Target, a CopY family transcriptional regulator from a SAR86 cluster bacterium: MPLSSQLSRRERQIMDIVYELGEASAKDMEAHLPNPPGYSAIRATMNKLETKGFLAHRERDLKYVYYPLIDHQVARESALQRLLKTFFEGSASQAMSTLLDLSKDSVTEKELDELNKLLENAKKEKLKK

Starting binder, a nanobody (VHH): QVQLQESGGGLVQAGGSLRLSCAASGSDFEDLSIGWYRQAPGKQRELVAHSTQRGKIFYADSVKGRFTISRDNAKNTVYLQMNSLKPEDTAVYYCNAIEPLNIDSTEKYWGQGTQVTVSS

Backbone model:
């Protein structure tokens, strides 16, 4: 029988930071959380995430280091899907427009060329009926 | 329902080797993050090795260098090659699969377990 697990808001914040860092101790988490609860509460929450199947730990230099059990790339895809559904009515074009506006000053000519190639390839796939 | 079937356990002398297999069915295998856990009598279940969907691999320190996890997507199977076995490796070994449903939720599946006994 499968066991379903759901992240709370605080647990989501912790998982986001773990993915940002790649792996994290409770001390790393304390340093990165906004308005952090005490160290013991962070440890308890990370242990709960481990029970839920989102994290595992290993001991390194007498402290626990936690890492995510769901692949970073899979988590990235899930995050984008939720973002599209929640704020863009599922529209990739609306999301891409917003991303380009947000990154207008930082995006390079090379990156724009790469995006153009992706769009051309996507058009070719659609025309293959 | 994902279904997990372990095999390959048994009795082996210290220094020997075993290969465990976990065959998965009932879902797209590439969506599953799969690992091996073990539980010795009187101890808590612990992670031994884990392979994420895209092949990132983690090992418990106690088995690093001796155990190797691998995936065979063509056979929908994850393997645990256990070399240089020690009596402290004696445990029931469980396959675990994690299927993400969305960013905030997962489903977890467990196999029935396979006994590994390492005699001194």
């Amino acid at each position: 029988m499968p066991l379903s697990s759901q992240l709370s808001r605080r647990e989501r914040q912790i998982m986001d930071i773990v993915y940002e860092l790649g792996e994290a101790s409770a001390k790393d988490m304390e340093a990165h959380l906004p308005n952090p609860p005490g160290y013991s509460a962070i440890r308890a929450t990370m242990n709960k995430l481990e029970t839920k199947g989102f994290l595992a730990h290993r001991e390194r230099d007498l402290k626990y280091v936690y890492y995510p059990l769901i692949d970073h790339q899979v988590a990235r895809e899930s995050a984008l899907q939720r973002l599209l559904k929640t704020f863009f009515e599922g529209s990739a074009s609306q999301a891409m427009s917003t991303l380009l506006d947000l990154s207008k000053d930082s995006v390079t000519e090379k990156e724009l060329d790469e995006l153009n190639k992706l769009l051309e390839n996507a058009k070719k796939e659609k025309l293959k009926k | 329902q994902v279904q997990l079937q372990e095999s390959g356990g048994g009795l082996v002398q210290a220094g020997g080797s075993l290969r465990l297999s976990c065959a998965a069915s009932g879902s797209d295998f590439e969506d599953l993050s799969i690992g091996w856990y073990r539980q010795a009598p009187g101890k808590q279940r612990e992670l031994v090795a884990h392979s994420t969907q895209r092949g990132k691999i983690f090992y418990a320190d106690s088995v690093k260098g001796r155990f190797t996890i691998s995936r065979d997507n063509a056979k929908n199977t994850v393997y645990l090659q256990m070399n240089s076995l020690k009596p402290e490796d004696t445990a029931v070994y469980y396959c675990n699969a994690i299927e993400p449903l969305n960013i905030d939720s997962t489903e977890k599946y467990w196999g029935q377990g396979t006994q590994v006994t390492v005699s001194s």

Numbering is sequential along each chain and follows no antibody scheme. The binder's CDR3 runs backbone to backbone along target L3 to L7 and reaches helical residues R12, S78, A79 and R82. Its CDR2 sits over target Y67 to V74. All structures and binding changes here are computed, and none has been measured. Each mutant is built on the best design so far, the incumbent, and compared with it.

We begin with T52S and D104Y. In CDR2, T52 hydrogen-bonds to target D71. In CDR3, D104 pairs its backbone with target L7 and forms a salt bridge with R12. The predicted effect is strongly negative, and no reliable binding pose emerges. Tyrosine cannot replace the charge facing R12, which is a plausible cause, though the methyl group lost at 52 could also matter.

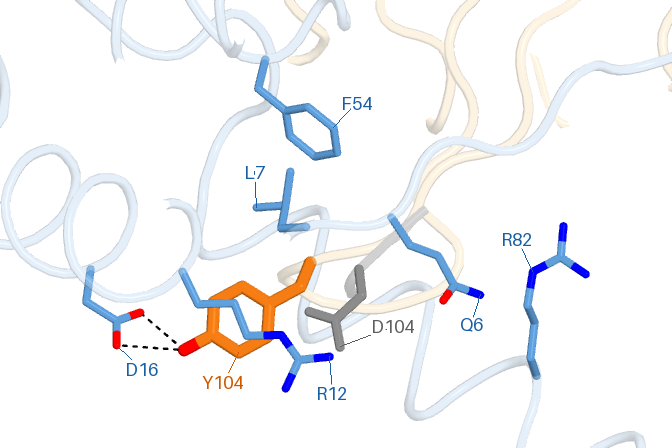
D104Y near target L7, R12 and R82, with the old side chain in gray, the new one in orange and target residues in blue. Dashes in these pictures mark polar contacts in a single prediction; a bond that most other predictions lack is treated as absent in the text.

Next come S33G and Q53W. S33, in CDR1, hydrogen-bonds to the backbone of target L69, while Q53 does the same at target D71 and touches V74. The modelled interaction gets much weaker, again without a trustworthy pose. Glycine has no hydroxyl and tryptophan is a bulky substitute for an amide, so either could upset the polar contacts with this loop.

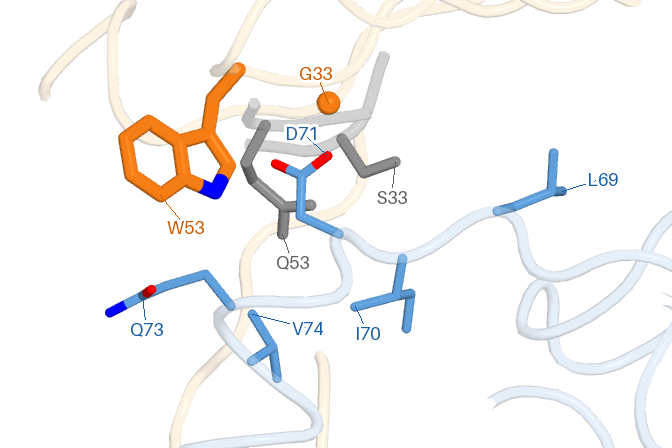
Q53W and S33G beside target L69, I70, D71 and V74.

R54S, S105T and T106L arrive together. R54 lies against target D71 and forms a salt bridge with E77. S105 touches target Q6, and T106 pairs its backbone with target S5 while resting on F54. The predicted effect is positive, and this becomes the incumbent.

S54 gives up the salt bridge but hydrogen-bonds to target D71 through backbone and side chain. T105 only grazes the target. L106 keeps the backbone pairing and covers target G53 as well as F54. Leucine suits that nonpolar patch and serine suits a carboxylate, so either may account for the gain.

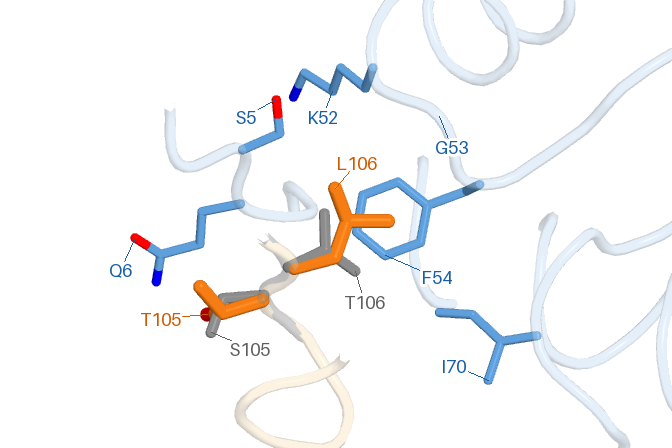
T106L and S105T with target S5, Q6, G53 and F54.

Now take S54D with K56H, both in CDR2. S54 is hydrogen-bonded to target D71, which K56 hardly reaches. The modelled interaction gets weaker. H56 does gain a hydrogen bond to D71, but D54 puts a negative charge right beside that aspartate, and repulsion is the likeliest explanation.

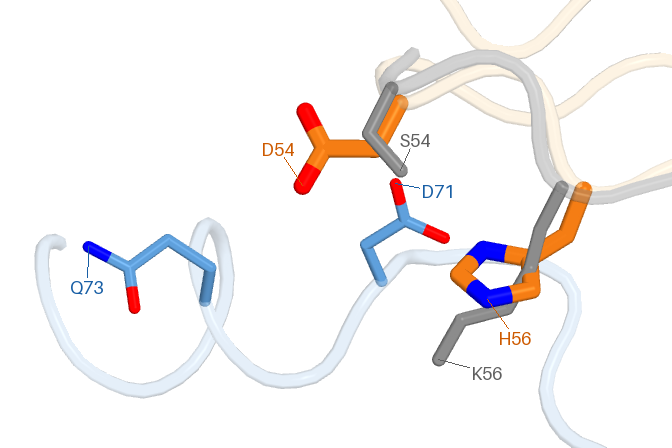
S54D and K56H next to target D71 and Q73.

Another mutant combines S54G, F58Y and N102L. S54 bonds to target D71, F58 lies against target R58 and Y67, and N102, in CDR3, skims target S78. Here the predicted effect is negative. G54 has little contact with D71, and binder T52 loses its hydrogen bond there too. Y58 retains only target Y67, and L102 adds nothing. A looser hold on D71 may be the main cost.

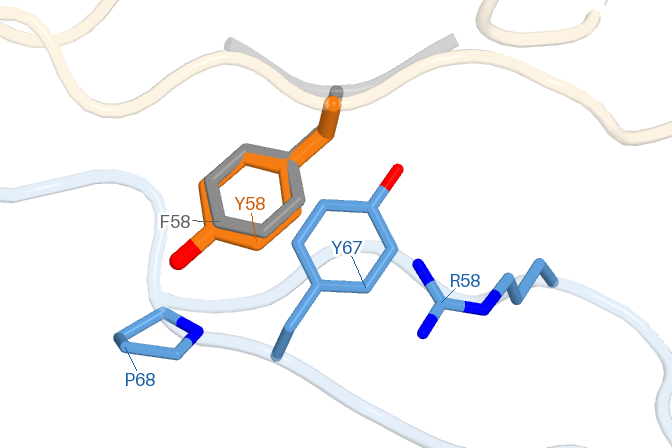
F58Y with target R58, Y67 and P68.

N102R and K108Y both alter CDR3. N102 is marginal at target S78, whereas K108 pairs its backbone with target L3 and hydrogen-bonds to the backbone of T51. The modelled interaction becomes far weaker, and no pose is credible. A new arginine may be unwelcome near the helix carrying target R82, but the tyrosine could be responsible too.

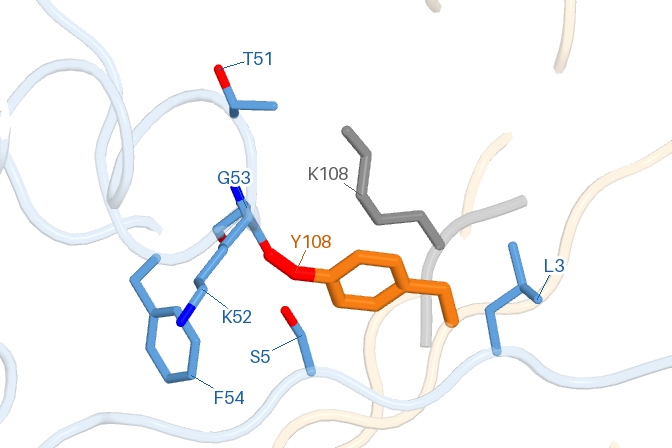
K108Y among target L3, S5, T51, K52 and G53.

K108Y also appears with T105L and L106N. T105 brushes target S5, Q6 and F54, L106 covers target G53 and F54, and K108 bonds to target L3 and T51. The predicted effect is negative.

Y108 keeps the L3 pairing, rests on target S5 and G53, and bonds to the backbone of K52 and G53 instead of T51. L105 touches target Q6. However, N106 and binder I98 both lose target G53, so a polar amide may be a poor cover for this patch. Since a pose survives, Y108 does not always abolish it, which adds some suspicion to N102R.

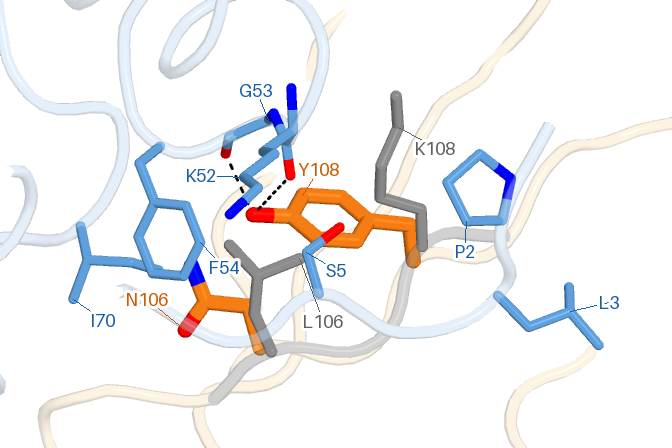
K108Y and L106N with target L3, S5, K52, G53 and F54.

Consider S54P, D104P and E107D. S54 bonds to target D71, and E107 lies along target P2 and S4. D104 pairs with target L7 and, in this incumbent, forms salt bridges with R12 and R82. The result is a large negative predicted effect, with no dependable pose. Proline lacks a backbone NH and restricts the chain, and here it replaces residues that both bond through their backbones. The charge at 104 disappears as well.

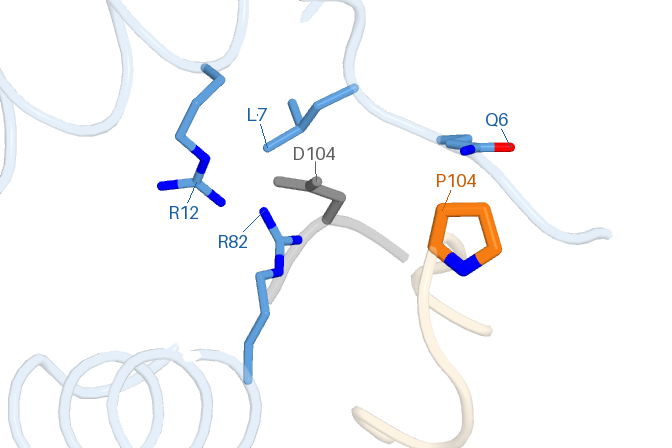
D104P, laid onto the earlier design's pose, near target L7, R12 and R82.

K56H, F58M and N102S change residues that respectively graze target D71, lean on target R58 and Y67, and graze target S78. The modelled interaction weakens. H56 makes no lasting contact this time, S102 stays peripheral, and M58 holds Y67 but not target R58. That loss may contribute, although the contacts do not clearly explain the result.

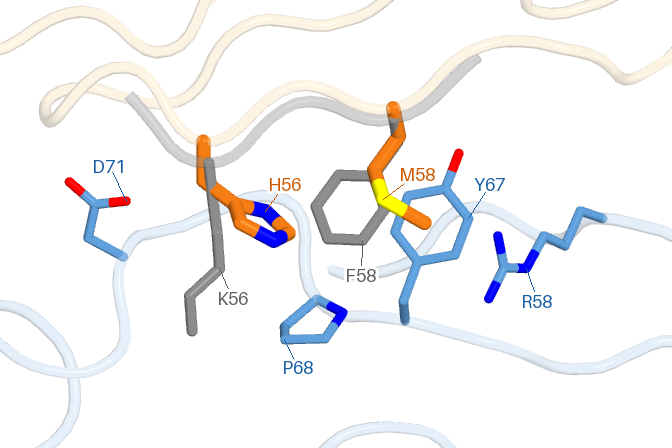
F58M and K56H with target R58, Y67 and D71.

With N102T and L106F, the residues replaced are the asparagine near target S78 and the leucine over target G53 and F54. The predicted effect is strongly negative. T102 just reaches target A79, and F106 contacts target S5 and F54 but leaves G53. Nearby, binder I98 loses target L69, and P100 shifts from target I70 and V74 to A75. The larger ring may be pushing CDR3 out of its seat.

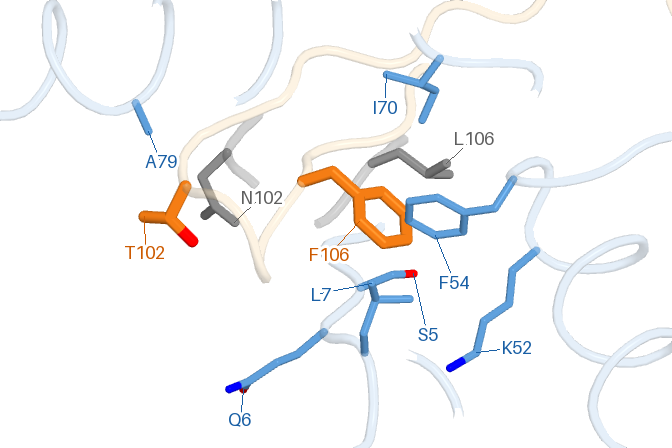
L106F and N102T with target S5, F54, I70 and A79.

H50F, T52Y and I103W all introduce large aromatic rings. H50 rests on target L69, T52 bonds to target D71, and I103 sits against target A75, S78, A79 and R82. The modelled interaction is much weaker.

F50 keeps L69, Y52 spreads over target P68 to D71 and bonds to the P68 backbone, and W103 trades target A75 for R12. Meanwhile, binder Q53 and S54 lose hydrogen bonds to D71, and D104 loses its salt bridge with R82. The extra bulk seems to come at the expense of well-placed polar contacts.

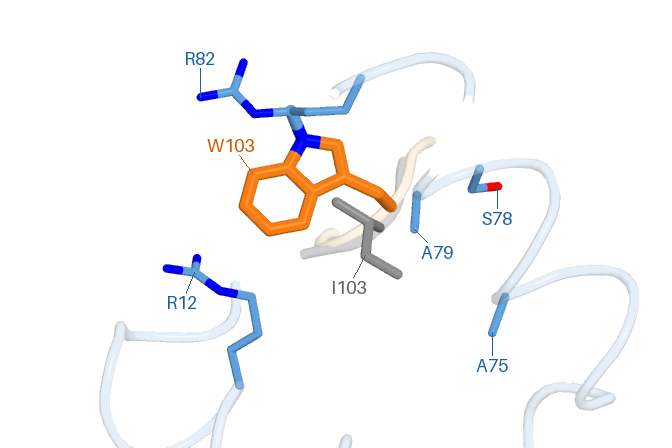
I103W with target R12, A75, S78, A79 and R82.

Then there is I103D with L106I. I103 lies on the target helix from A75 to R82, and L106 covers target G53 and F54 while pairing with S5. This pair has a negative predicted effect. D103 touches only A79. I106 reaches target I70, but its backbone bonds to Q6 instead of S5, and D104 loses both its pairing with target L7 and its salt bridge with R82. A carboxylate probably suits the alanine-lined surface poorly, and isoleucine's branching near the backbone may disturb the pairing.

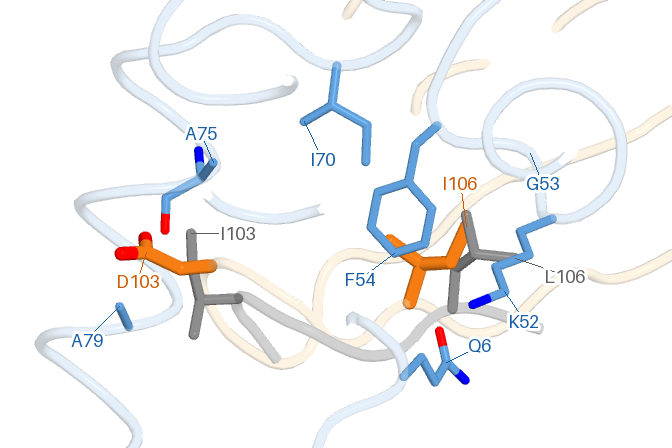
L106I and I103D with target Q6, F54, I70, A75 and A79.

T52D and L106S replace a hydrogen-bond partner of target D71 and the leucine on target G53 and F54. The modelled interaction weakens sharply, leaving no convincing pose. Aspartate would face a like charge at D71, and serine would leave the nonpolar patch largely uncovered. The mutant cannot separate these explanations.

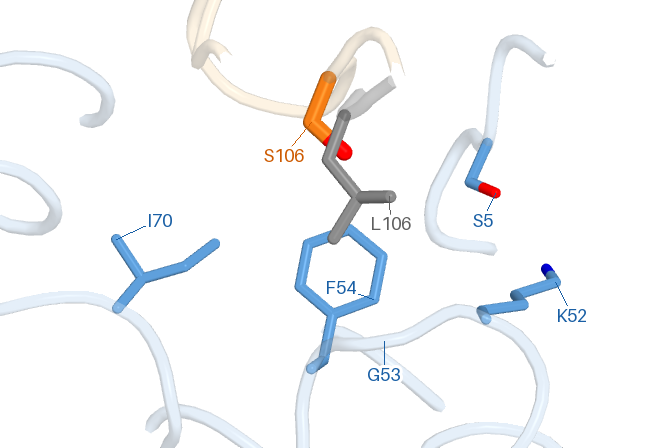
L106S beside target S5, G53, F54 and I70.

In F58H with K108Q, the phenylalanine starts against target R58 and Y67, and the lysine starts bonded to the backbone of target L3 and T51. The modelled interaction gets stronger, and both mutations carry forward.

H58 stays on Y67 and hydrogen-bonds to target R58, as a flat ring with polar nitrogens can. Q108 makes the same bonds as lysine did. Dropping a positive charge near target K52 might help, but the contacts do not show that, and neither mutation is tested alone.

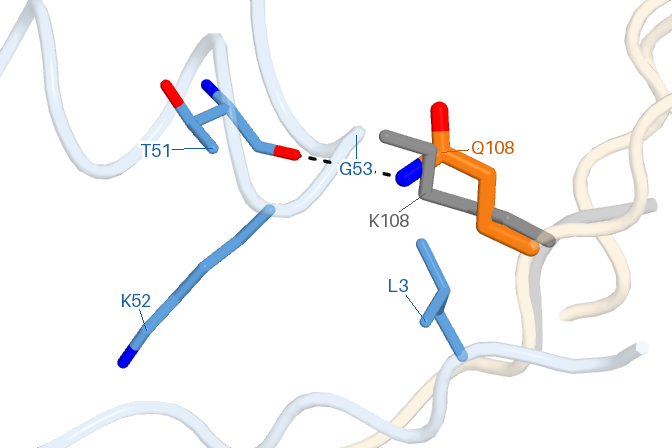
K108Q with target L3, T51, K52 and G53.

S54K and I98L come next. S54 hydrogen-bonds to target D71, and I98, in CDR3, touches target G53 and I70. The predicted effect is positive, making this the incumbent.

K54 gives up serine's hydrogen bonds and lies along target D71, Q73 and V74. Its charge should suit the aspartate, though no salt bridge is seen. L98 adds target L69, binder L106 now reaches I70, and H50 bonds to the L69 backbone, while I103 loses target R82. A closer fit around L69 and I70 plausibly contributes. Charge alone is unlikely to explain position 54, since arginine was replaced in an earlier improvement.

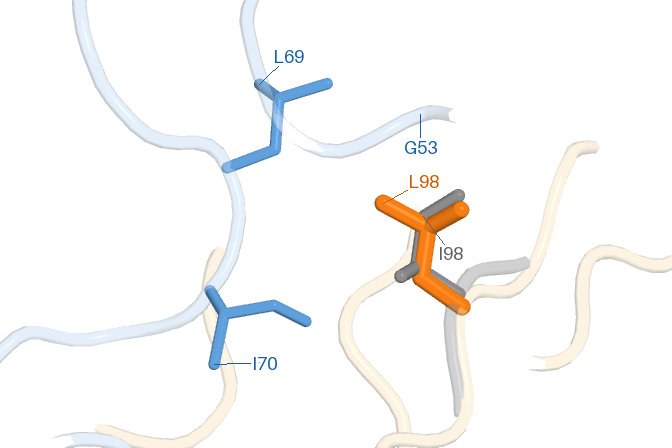
I98L with target G53, L69 and I70.

I103F and L106F go into that design, where I103 contacts target A75, S78 and A79, and L106 contacts target G53, F54 and I70. The predicted effect is negative and large. F103 bonds through its backbone to S78 and lies on target R82, abandoning the alanines. F106 and L98 both lose G53, and Q108 loses its bond to target T51. As before, rings at these positions appear to displace their neighbors.

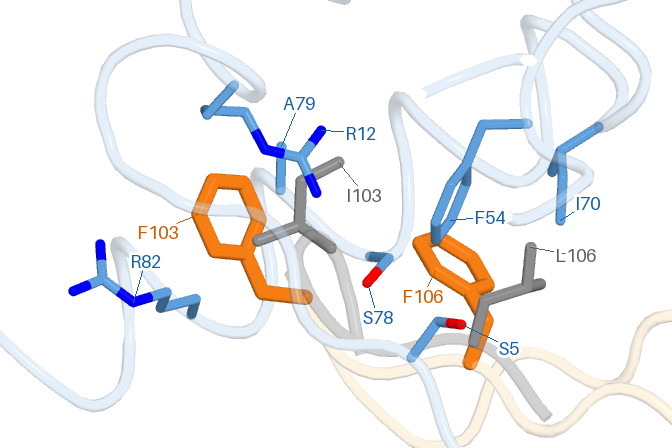
L106F and I103F with target F54, I70, S78, A79 and R82.

Q53I and I103P replace a glutamine that bonds to the backbone of target D71 and touches V74, and the isoleucine on target A75, S78 and A79. The modelled interaction gets far weaker, and the binder adopts a different pose. I53 now meets target Q81, and the P103 backbone bonds to target R82. Losing the amide or kinking CDR3 could each have dislodged the original arrangement.

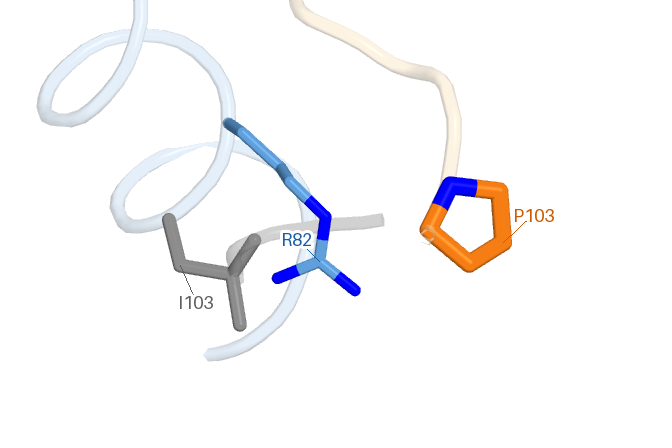
I103P near target R82, with the old binder laid onto the new pose.

The best design overall is the one produced by S54K and I98L. It has a confidently modelled interface and a predicted interaction far stronger than that of the starting binder, from which it differs by R54K, F58H, I98L, S105T, T106L and K108Q.

Its sequence: QVQLQESGGGLVQAGGSLRLSCAASGSDFEDLSIGWYRQAPGKQRELVAHSTQKGKIHYADSVKGRFTISRDNAKNTVYLQMNSLKPEDTAVYYCNALEPLNIDTLEQYWGQGTQVTVSS

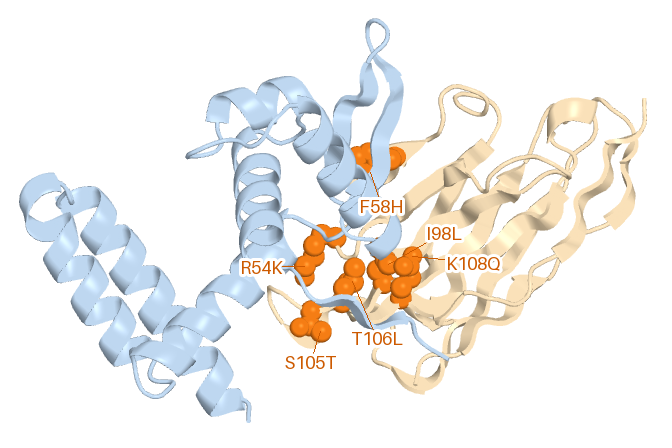
The final complex, with the target in pale blue, the binder in pale orange and side chains that differ from the start as orange spheres.

Because mutations always came in groups, preferences at single positions are inferences. The predictions favor a CDR3 whose backbone at 104, 106 and 108 pairs with target L7, S5 and L3. They favor aspartate at 104 facing target R12 and R82, and glutamine at 108 reaching the backbone of target T51. The nonpolar surfaces suit medium aliphatic side chains: leucines at 98 and 106 over target G53, F54, L69 and I70, and isoleucine at 103 against target A75, S78 and A79.

Around target L69 and D71, the predictions favor the hydrogen bonds of binder S33, H50, T52 and Q53, with lysine or serine at 54. Histidine at 58 rests on target Y67, although its bond to target R58 does not persist in the final model. They disfavor acidic residues beside target D71, proline at 54, 103 or 104, large rings at 52, 53, 103, 104 or 106, and small polar replacements for the aliphatic residues at 103 and 106.